Client: My target is the endodeoxyribonuclease RusA: MAKIWKYTIDLPPMGTPRPRTRRLDDGRTITYYDRAYSEYLDAIQARLIRDKAINDDFFDVVNTELGVKAEVMFYVQAPRSQNRLKKLTRTTAPDIDNLLKAVLDGIFRGLEVKDSRIAMVSMAKFQEIDNPRTEIVLRGIE

My starting design is an antibody Fv: VH: QVQLVQSGAEVKKPGASVKVSCKAFGYTFTEDSIHWVRQAPGQGLEWVGWINPEYGLTNYAQKFQGRVTMTRDTSISTAYMELSRLRSDDTAVYYCAREDSDIRAFDIWGQGTMVTVSS VL: DIQMTQSPSSVSASVGDRVTIACRASESIDYALNWYQQRPGKAPQLLIYAASQLQSGVPSRFSGSGSGTDFTLTINSLQPEDFATYYCQQDKRSPLTFGGGTKLEIK

Predicted structure:
């Protein structure tokens, strides 16, 4: 039987930003991300915990011998001034690779199993006015 | 000139709701987060929560969870805080403040909005 | 939640004095500590960020120091306009929290 894990993140999709640096008084330079990004990852993790989404089905999928295919649909927030979408696809920022990195960072955060298990990816970036979200399917490769 | 301008004072009865607005001028509204901080008469500063205007992501202090909603309208560079089921100990000045993302501090504050809850 | 404790809660001082205000975090916040000044009837204003960095336009008589859990704000050669309430605030993680404040009064 095909091993599948599905989850919807009901947050407006956010891409991984460029990291920031700060020089401390002791001469060290530290690297950090915007508060919005760190809280986005926290919010993903909190939803996964609330929904008990990191479960046996998840591990069955990610531990598949041949690896995992990720199928990801991003519904990026469109401006509210649009009463109706002119087109379904989003051809402006954020970049789809940054969106993927952020979602995978959130899902795999703190797990022993790593997102390097993902060997194949299919993804699309759409616009959304009222229901911005990320829909993800992890599928064991057979 | 960079500034935050808040809506005017409100007088409410217990059980009602209040919605305070915070309009941003002189900077790109979506680049920096907006925090809400309140101060009861003669008391210190209390963090209520924040909103990221670009993505609409919010986080609220636990004591306000379930009673506060923070929103924004990026087309008019305005953030909102709505507090419901008001009680007398919600009487305070409510400030909005911009968190500059480079320094992680509240570098611009609104003038404050007095909300009075009384019978 | 990270608790911020300020001391003293109030201090009386004269123009020209040196004043030191302490702030302690309930756990390490590294350098994630800001200081604000609030004059009566006014909104707070940022003085110091990242424990020791002076905000643009703030007089050099203000300085901040510390890291981890113990921080200080120092005002050298106190001026009449410095009589206000001072707050520390941690920005390490939500919920963001303030110290209880220190009221600086003229002697």
């Amino acid at each position: 039987m095909a091993k599948i894990w599905k989850y919807t993140i009901d947050l407006p999709p956010m891409g991984t930003p460029r990291p920031r640096t700060r020089r401390l008084d002791d001469g060290r330079t530290i690297t950090y991300y915007d508060r919005a990004y760190s809280e986005y990852l926290d919010a993903i993790q909190a939803r996964l915990i609330r929904d008990k989404a990191i479960n046996d089905d998840f591990f069955d999928v990610v531990n598949t011998e041949l690896g995992v295919k990720a199928e990801v649909m991003f519904y990026v927030q469109a401006p509210r001034s649009q009463n109706r979408l002119k087109k379904l696809t989003r051809t402006t920022a954020p970049d789809i690779d940054n969106l993927l990195k952020a979602v995978l960072d959130g899902i795999f955060r703190g797990l022993e199993v790593k997102d390097s298990r993902i060997a194949m990816v299919s993804m699309a970036k759409f616009q959304e006015i009222d229901n911005p979200r990320t829909e993800i399917v992890l599928r064991g490769i057979e | 000139q960079v500034q935050l301008v808040q809506s005017g004072a409100e007088v409410k009865k217990p059980g009602a709701s209040v919605k305070v607005s915070c309009k941003a001028f002189g900077y790109t509204f979506t680049e920096d987060s907006i925090h809400w901080v309140r101060q009861a008469p003669g008391q210190g500063l209390e963090w209520v929560g924040w909103i990221n205007p670009e993505y609409g992501l919010t986080n609220y202090a636990q004591k306000f969870q379930g009673r506060v909603t923070m929103t924004r309208d990026t087309s008019i560079s305005t953030a909102y805080m709505e507090l419901s089921r008001l009680r007398s100990d919600d009487t305070a000045v409510y400030y909005c403040a911009r968190e500059d993302s480079d320094i992680r501090a509240f570098d611009i504050w609104g003038q404050g909005t007095m909300v009075t809850v009384s019978s | 939640d990270i608790q911020m404790t300020q001391s003293p809660s109030s201090v009386s001082a004269s123009v020209g004095d040196r004043v030191t205000i302490a702030c302690r975090a309930s756990e390490s916040i590294d350098y994630a500590l800001n200081w604000y000044q609030q004059r009566p009837g006014k909104a707070p204003q940022l003085l110091i960020y990242a424990a020791s960095q002076l905000q643009s336009g703030v007089p050099s008589r203000f300085s901040g120091s510390g890291s981890g859990t113990d921080f200080t704000l120092t005002i050298n050669s106190l001026q009449p306009e410095d009589f206000a309430t001072y707050y520390c605030q941690q920005d390490k993680r939500s919920p963001l929290t303030f110290g209880g404040g220190t009221k600086l009064e003229i002697k």

Where do they meet?

Consultant: At RusA strands carrying Arg20, Arg22 and Tyr32, a helix carrying Arg35, Ala36 and Glu39, and loops including Met14, Arg18 and Asp34. H: and L: mark the antibody's heavy and light chains, each numbered sequentially; unprefixed residues are RusA's. Every structure here, and every verdict on binding, is computed rather than measured.

Client: Does H:Ile103Leu outperform the starting design at binding?

Consultant: Yes, it is predicted to. Both residues at this CDR-H3 position make a backbone hydrogen bond to Arg22, so the contacts don't explain why moving the side chain's branch helps. This variant becomes the parent, the best design so far, on which the next trial builds.

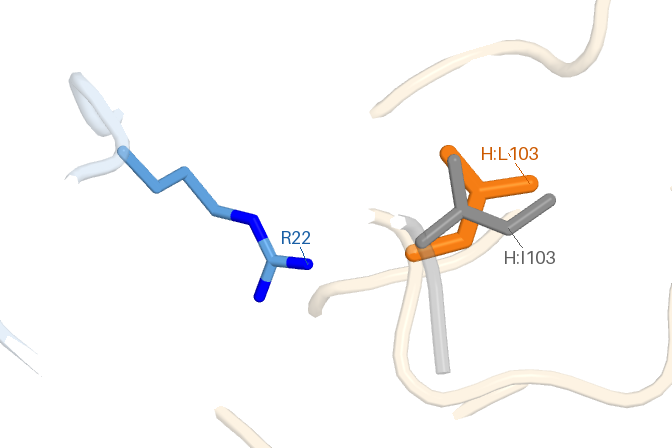
H:Ile103Leu beside Arg22, with the old side chain gray, the new one orange and the target blue. Throughout, dashed lines are the polar contacts of just the one model drawn; only those that persist from model to model count as bonds in the text.

Client: Would H:Ser33Asn/H:Asn59Tyr/L:Leu96Ile leave binding unaffected?

Consultant: No, predicted binding rises. In CDR-H1, H:Asn33 hydrogen-bonds to Asp34, where serine had no lasting contact. In CDR-H2, H:Tyr59 rests against Glu39 instead of hydrogen-bonding to it, and in CDR-L3, L:Ile96 only grazes Arg35, against which leucine packed. H:Tyr55 also gains a hydrogen bond to the Gly15 backbone. This trial can't divide the credit, and all three swaps join the parent.

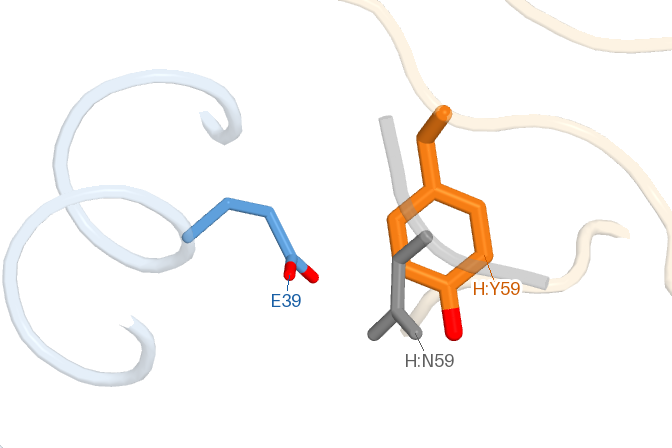
H:Asn59Tyr beside Glu39.

Client: After H:Glu99Asp, does binding go down?

Consultant: Yes, it is predicted to fall sharply. H:Glu99 in CDR-H3 lies against Arg35 and forms a salt bridge with it, while the variant has no reliable bound structure. Aspartate keeps the charge but is one carbon shorter, so reach probably matters. The parent stays.

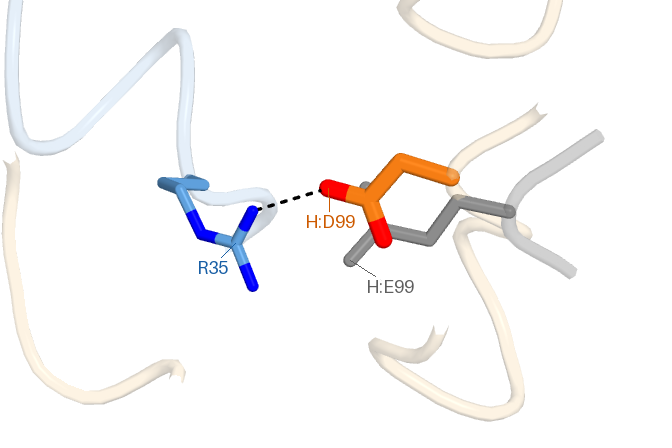
H:Glu99Asp beside Arg35.

Client: Is L:Ala50Thr a stronger binder than the parent, or a weaker one?

Consultant: Neither; its modelled binding is equivalent. Threonine keeps this CDR-L2 position against Arg22 and adds a hydrogen bond to it. Arg22 also gains a salt bridge with L:Asp91 but loses its backbone hydrogen bond with H:Asp102, so the changes may cancel. Alanine is retained.

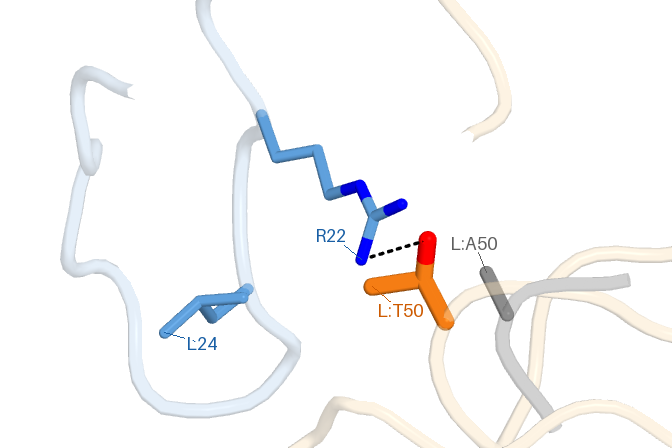
L:Ala50Thr with Arg22 and Leu24.

Client: Does H:Asp102Tyr outperform the parent?

Consultant: No, it is predicted to underperform. This CDR-H3 aspartate forms salt bridges with Arg18 and Arg20, plus backbone hydrogen bonds to Arg22 and Tyr32. Tyrosine keeps only the Tyr32 bond. A neutral ring seems a poor substitute for an acid among arginines, and the swap is dropped.

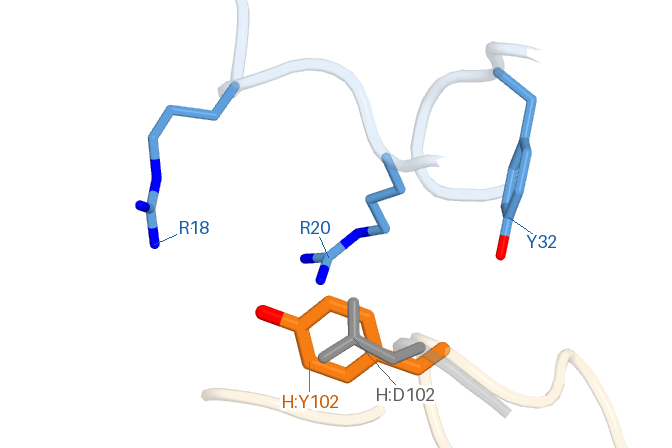
H:Asp102Tyr with Arg18, Arg20 and Tyr32.

Client: Is it true that H:Asn52Met would leave binding unaffected?

Consultant: No, computed binding drops. Methionine keeps this CDR-H2 position's contact with Ala36 and reaches Met14 too. The light chain gains contacts with Ile30 and Glu39, but the hydrogen bonds from H:Asn33 to Asp34 and H:Tyr55 to Gly15 disappear, and H:Leu57 leaves Ala36. The longer side chain may unsettle its neighbours, and asparagine stays.

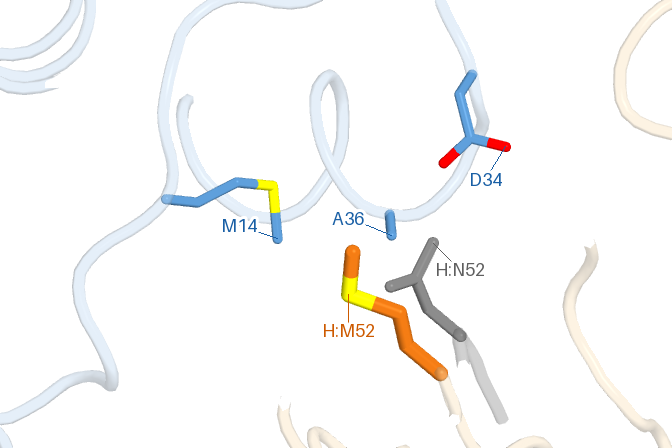
H:Asn52Met with Met14, Asp34 and Ala36.

Client: Does binding go down after L:Tyr49Arg?

Consultant: No, it is expected to stay level. This framework tyrosine only brushes Arg22, and arginine finds no steady partner. Arg22 loses its contact with L:Ala50 and its backbone bond with H:Asp102, while L:Gln53 gains a hydrogen bond to the Arg23 backbone, perhaps compensating. The parent is unchanged.

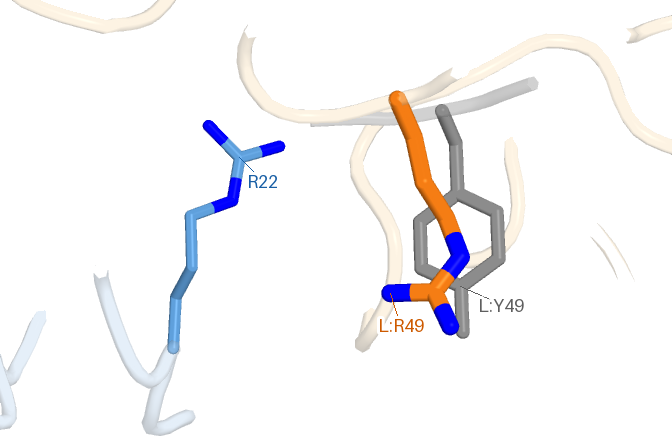
L:Tyr49Arg beside Arg22.

Client: Which describes H:Arg104Phe, a stronger binder or a weaker one?

Consultant: A far weaker one, by prediction. H:Arg104 in CDR-H3 packs against Tyr32 and Arg35, despite sharing the latter's positive charge. Phenylalanine would remove that repulsion, yet the variant can't be placed confidently on RusA. Arginine's long, flexible chain and polar tip apparently outweigh the cost, and it stays.

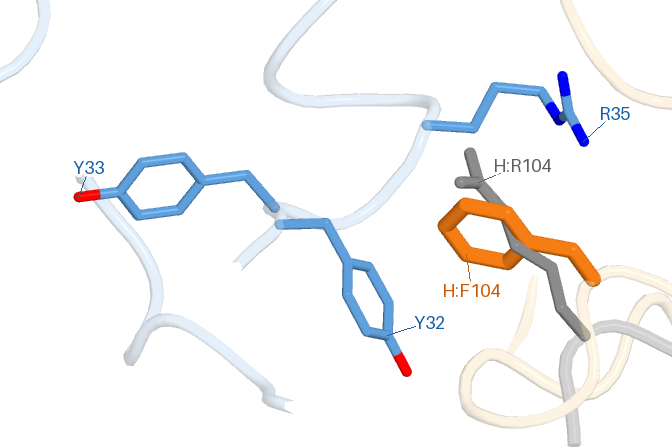
H:Arg104Phe with Tyr32, Tyr33 and Arg35.

Client: Does H:Tyr59Asn/H:Arg104Gly/L:Gln53Arg outperform the parent?

Consultant: No, its predicted binding is much worse. It replaces the ring against Glu39, the arginine against Tyr32 and Arg35, and a CDR-L2 glutamine that hydrogen-bonds to Asp25. No trustworthy complex emerges. The previous trial makes losing H:Arg104 a likely cause, but the other swaps may contribute. None is kept.

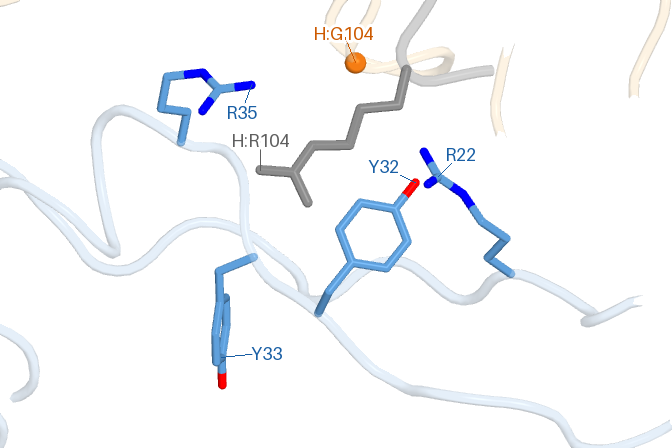
H:Arg104Gly with Arg22, Tyr32, Tyr33 and Arg35.

Client: Would H:Leu57Val leave binding as it is?

Consultant: No, modelled binding rises. Leucine at this CDR-H2 position touches Met14 and Ala36, and valine touches only Met14. A smaller hydrophobic group may fit more comfortably, though the contacts alone don't explain the gain. This is the new parent.

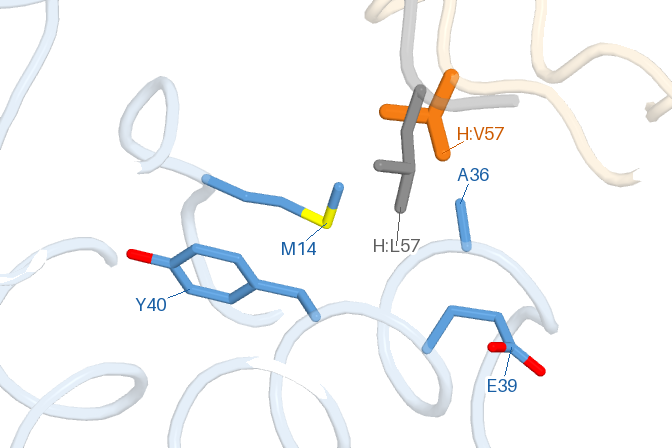
H:Leu57Val with Met14, Ala36, Glu39 and Tyr40.

Client: After H:Glu31Asp, does binding fall?

Consultant: No, it stays level in the prediction. Neither acid at this CDR-H1 position holds a contact with RusA, which probably explains why shortening is tolerated here, unlike at H:Glu99. The swap isn't carried forward.

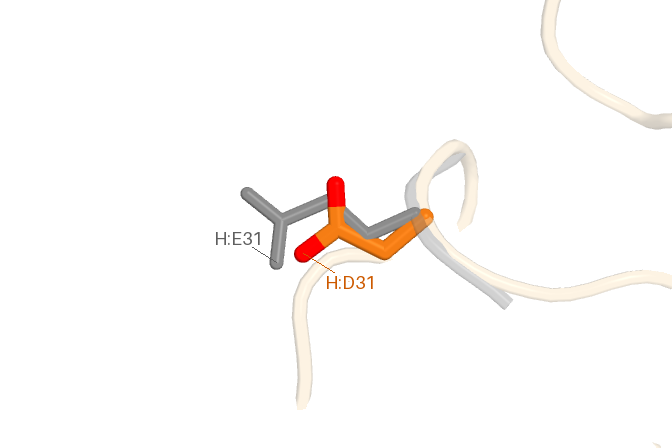
H:Glu31Asp, with no target residue near enough to draw.

Client: Does the reversion L:Ile96Leu make a stronger binder or a weaker one?

Consultant: Neither; predicted binding is equivalent. Leucine restores the packing against Arg35 that isoleucine hardly makes, without evident benefit. That suggests the earlier triple swap owed its gain to one or both heavy-chain changes. The parent keeps isoleucine.

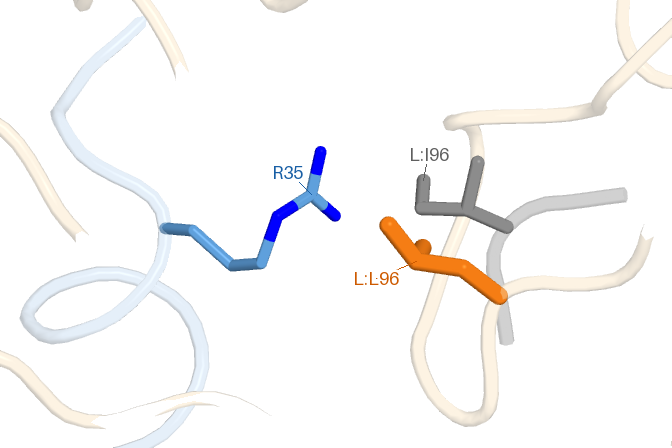
L:Ile96Leu beside Arg35.

Client: Does L:Ser94Phe outperform the parent?

Consultant: No, it is predicted to underperform by a wide margin. This CDR-L3 serine sits just within reach of Arg35 and Glu39, and phenylalanine leaves no dependable binding arrangement. There may be no room for a bulky, nonpolar ring beside those charged helix residues. Serine stays.

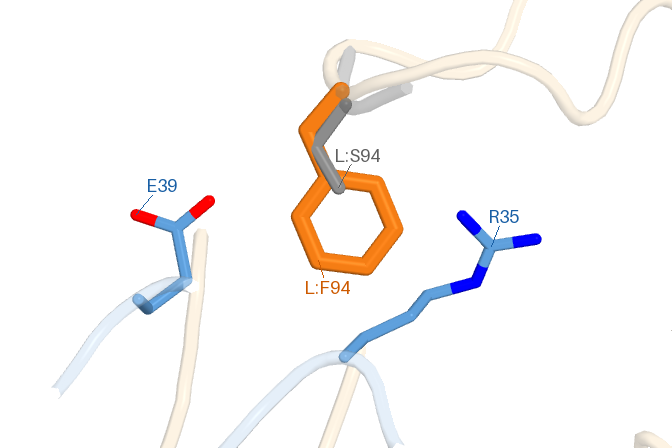
L:Ser94Phe laid onto the earlier design's pose, with Arg35 and Glu39.

Client: Is binding unaffected by H:Leu103Thr/H:Arg104Lys/L:Arg93Tyr?

Consultant: No, computed binding drops steeply. H:Thr103 keeps the backbone bond to Arg22. H:Lys104 still meets Tyr32, but stops packing against Arg35 while remaining near its like charge. In CDR-L3, L:Tyr93 loses arginine's faint contact with Arg35. Elsewhere, H:Ser101 gains a hydrogen bond to Arg20, but L:Asp30 loses its salt bridge with Arg28, and H:Glu99 comes near the similarly negative Asp34. Losing H:Arg104 is again a plausible cause, though not isolated. The parent stands.

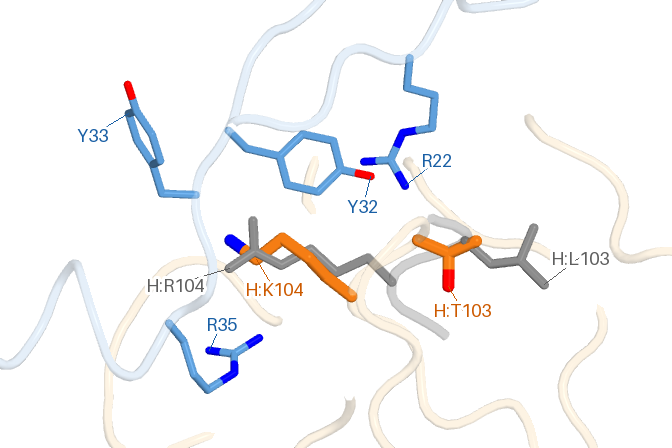
H:Leu103Thr/H:Arg104Lys with Arg22, Tyr32, Tyr33 and Arg35.

Client: Does binding go down with H:Asn33Tyr?

Consultant: Yes, it is expected to. Tyrosine preserves the hydrogen bond to Asp34, lies against Asp34 and Arg35, and bonds to the Ala36 backbone. Contacts also appear elsewhere with Arg20 and Arg28. However, H:Asn52 leaves Ala36, and H:Tyr55 loses both Met14 and Gly15. The ring seems to win its contacts at CDR-H2's expense, and asparagine stays.

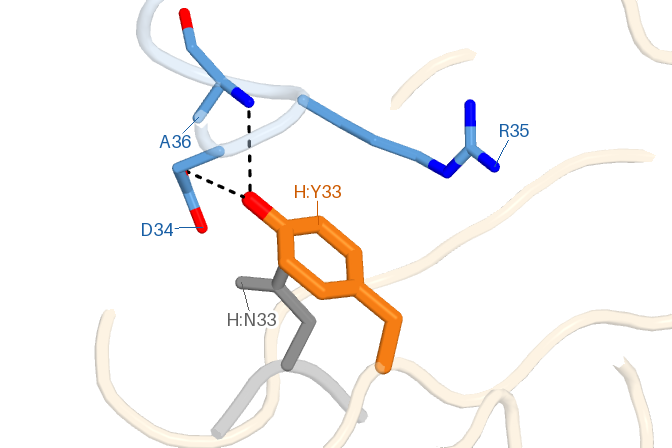
H:Asn33Tyr with Asp34, Arg35 and Ala36.

Client: Is L:Gln53Phe a stronger binder than the parent, or a weaker one?

Consultant: A stronger one, as modelled. In this parent the glutamine only skims Asp25, while phenylalanine lightly touches Arg23, Leu24 and Asp25. The ring may cover that surface better, but such slight contacts explain little. The swap is kept.

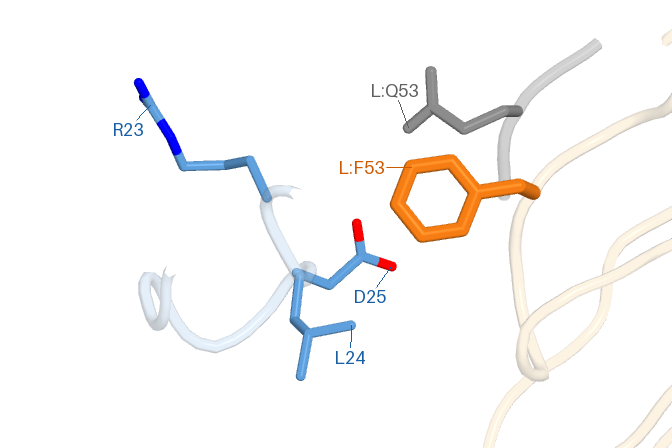
L:Gln53Phe with Arg23, Leu24 and Asp25.

Client: Which design comes out best overall?

Consultant: The one carrying H:Ser33Asn/H:Leu57Val/H:Asn59Tyr/H:Ile103Leu/L:Gln53Phe/L:Leu96Ile. Its interface is confidently modelled, and its predicted binding is far better than the starting design's.

Its sequence is: VH: QVQLVQSGAEVKKPGASVKVSCKAFGYTFTEDNIHWVRQAPGQGLEWVGWINPEYGVTYYAQKFQGRVTMTRDTSISTAYMELSRLRSDDTAVYYCAREDSDLRAFDIWGQGTMVTVSS VL: DIQMTQSPSSVSASVGDRVTIACRASESIDYALNWYQQRPGKAPQLLIYAASFLQSGVPSRFSGSGSGTDFTLTINSLQPEDFATYYCQQDKRSPITFGGGTKLEIK

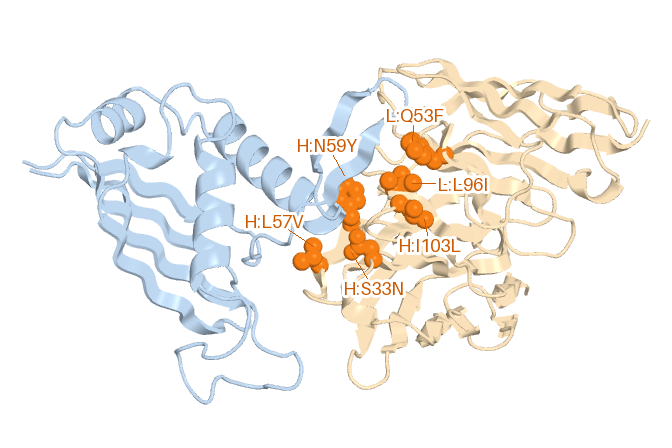
The whole final complex, with RusA pale blue, the antibody pale orange and side chains that differ from the start as orange spheres.

Client: So what does RusA want from a binder?

Consultant: The predictions favor a CDR-H3 that meets RusA's arginines with acids: H:Glu99, long enough to reach Arg35, and H:Asp102, pairing with Arg18 and Arg20. They also favor H:Arg104, which packs against Tyr32 and Arg35 and, in the final model, hydrogen-bonds to Ser38 and the Tyr33 backbone. Every variant replacing it fares far worse. Next to it, H:Leu103 is preferred to isoleucine.

Around that core, they favor compact side chains: H:Asn33 at Asp34, H:Asn52 at Ala36 and H:Val57 at Met14, with the aromatic H:Trp50 against the helix and H:Tyr55 against Met14 and Gly15. On the light chain, they prefer a small L:Ser94 by Glu39 and the L:Phe53 ring near Leu24.

They argue against shortening H:Glu99, putting a neutral ring in place of H:Asp102, or adding bulk at H:Asn33, H:Asn52 or L:Ser94. Weigh any new contact against those its neighbours lose, because an added contact alone doesn't ensure better predicted binding.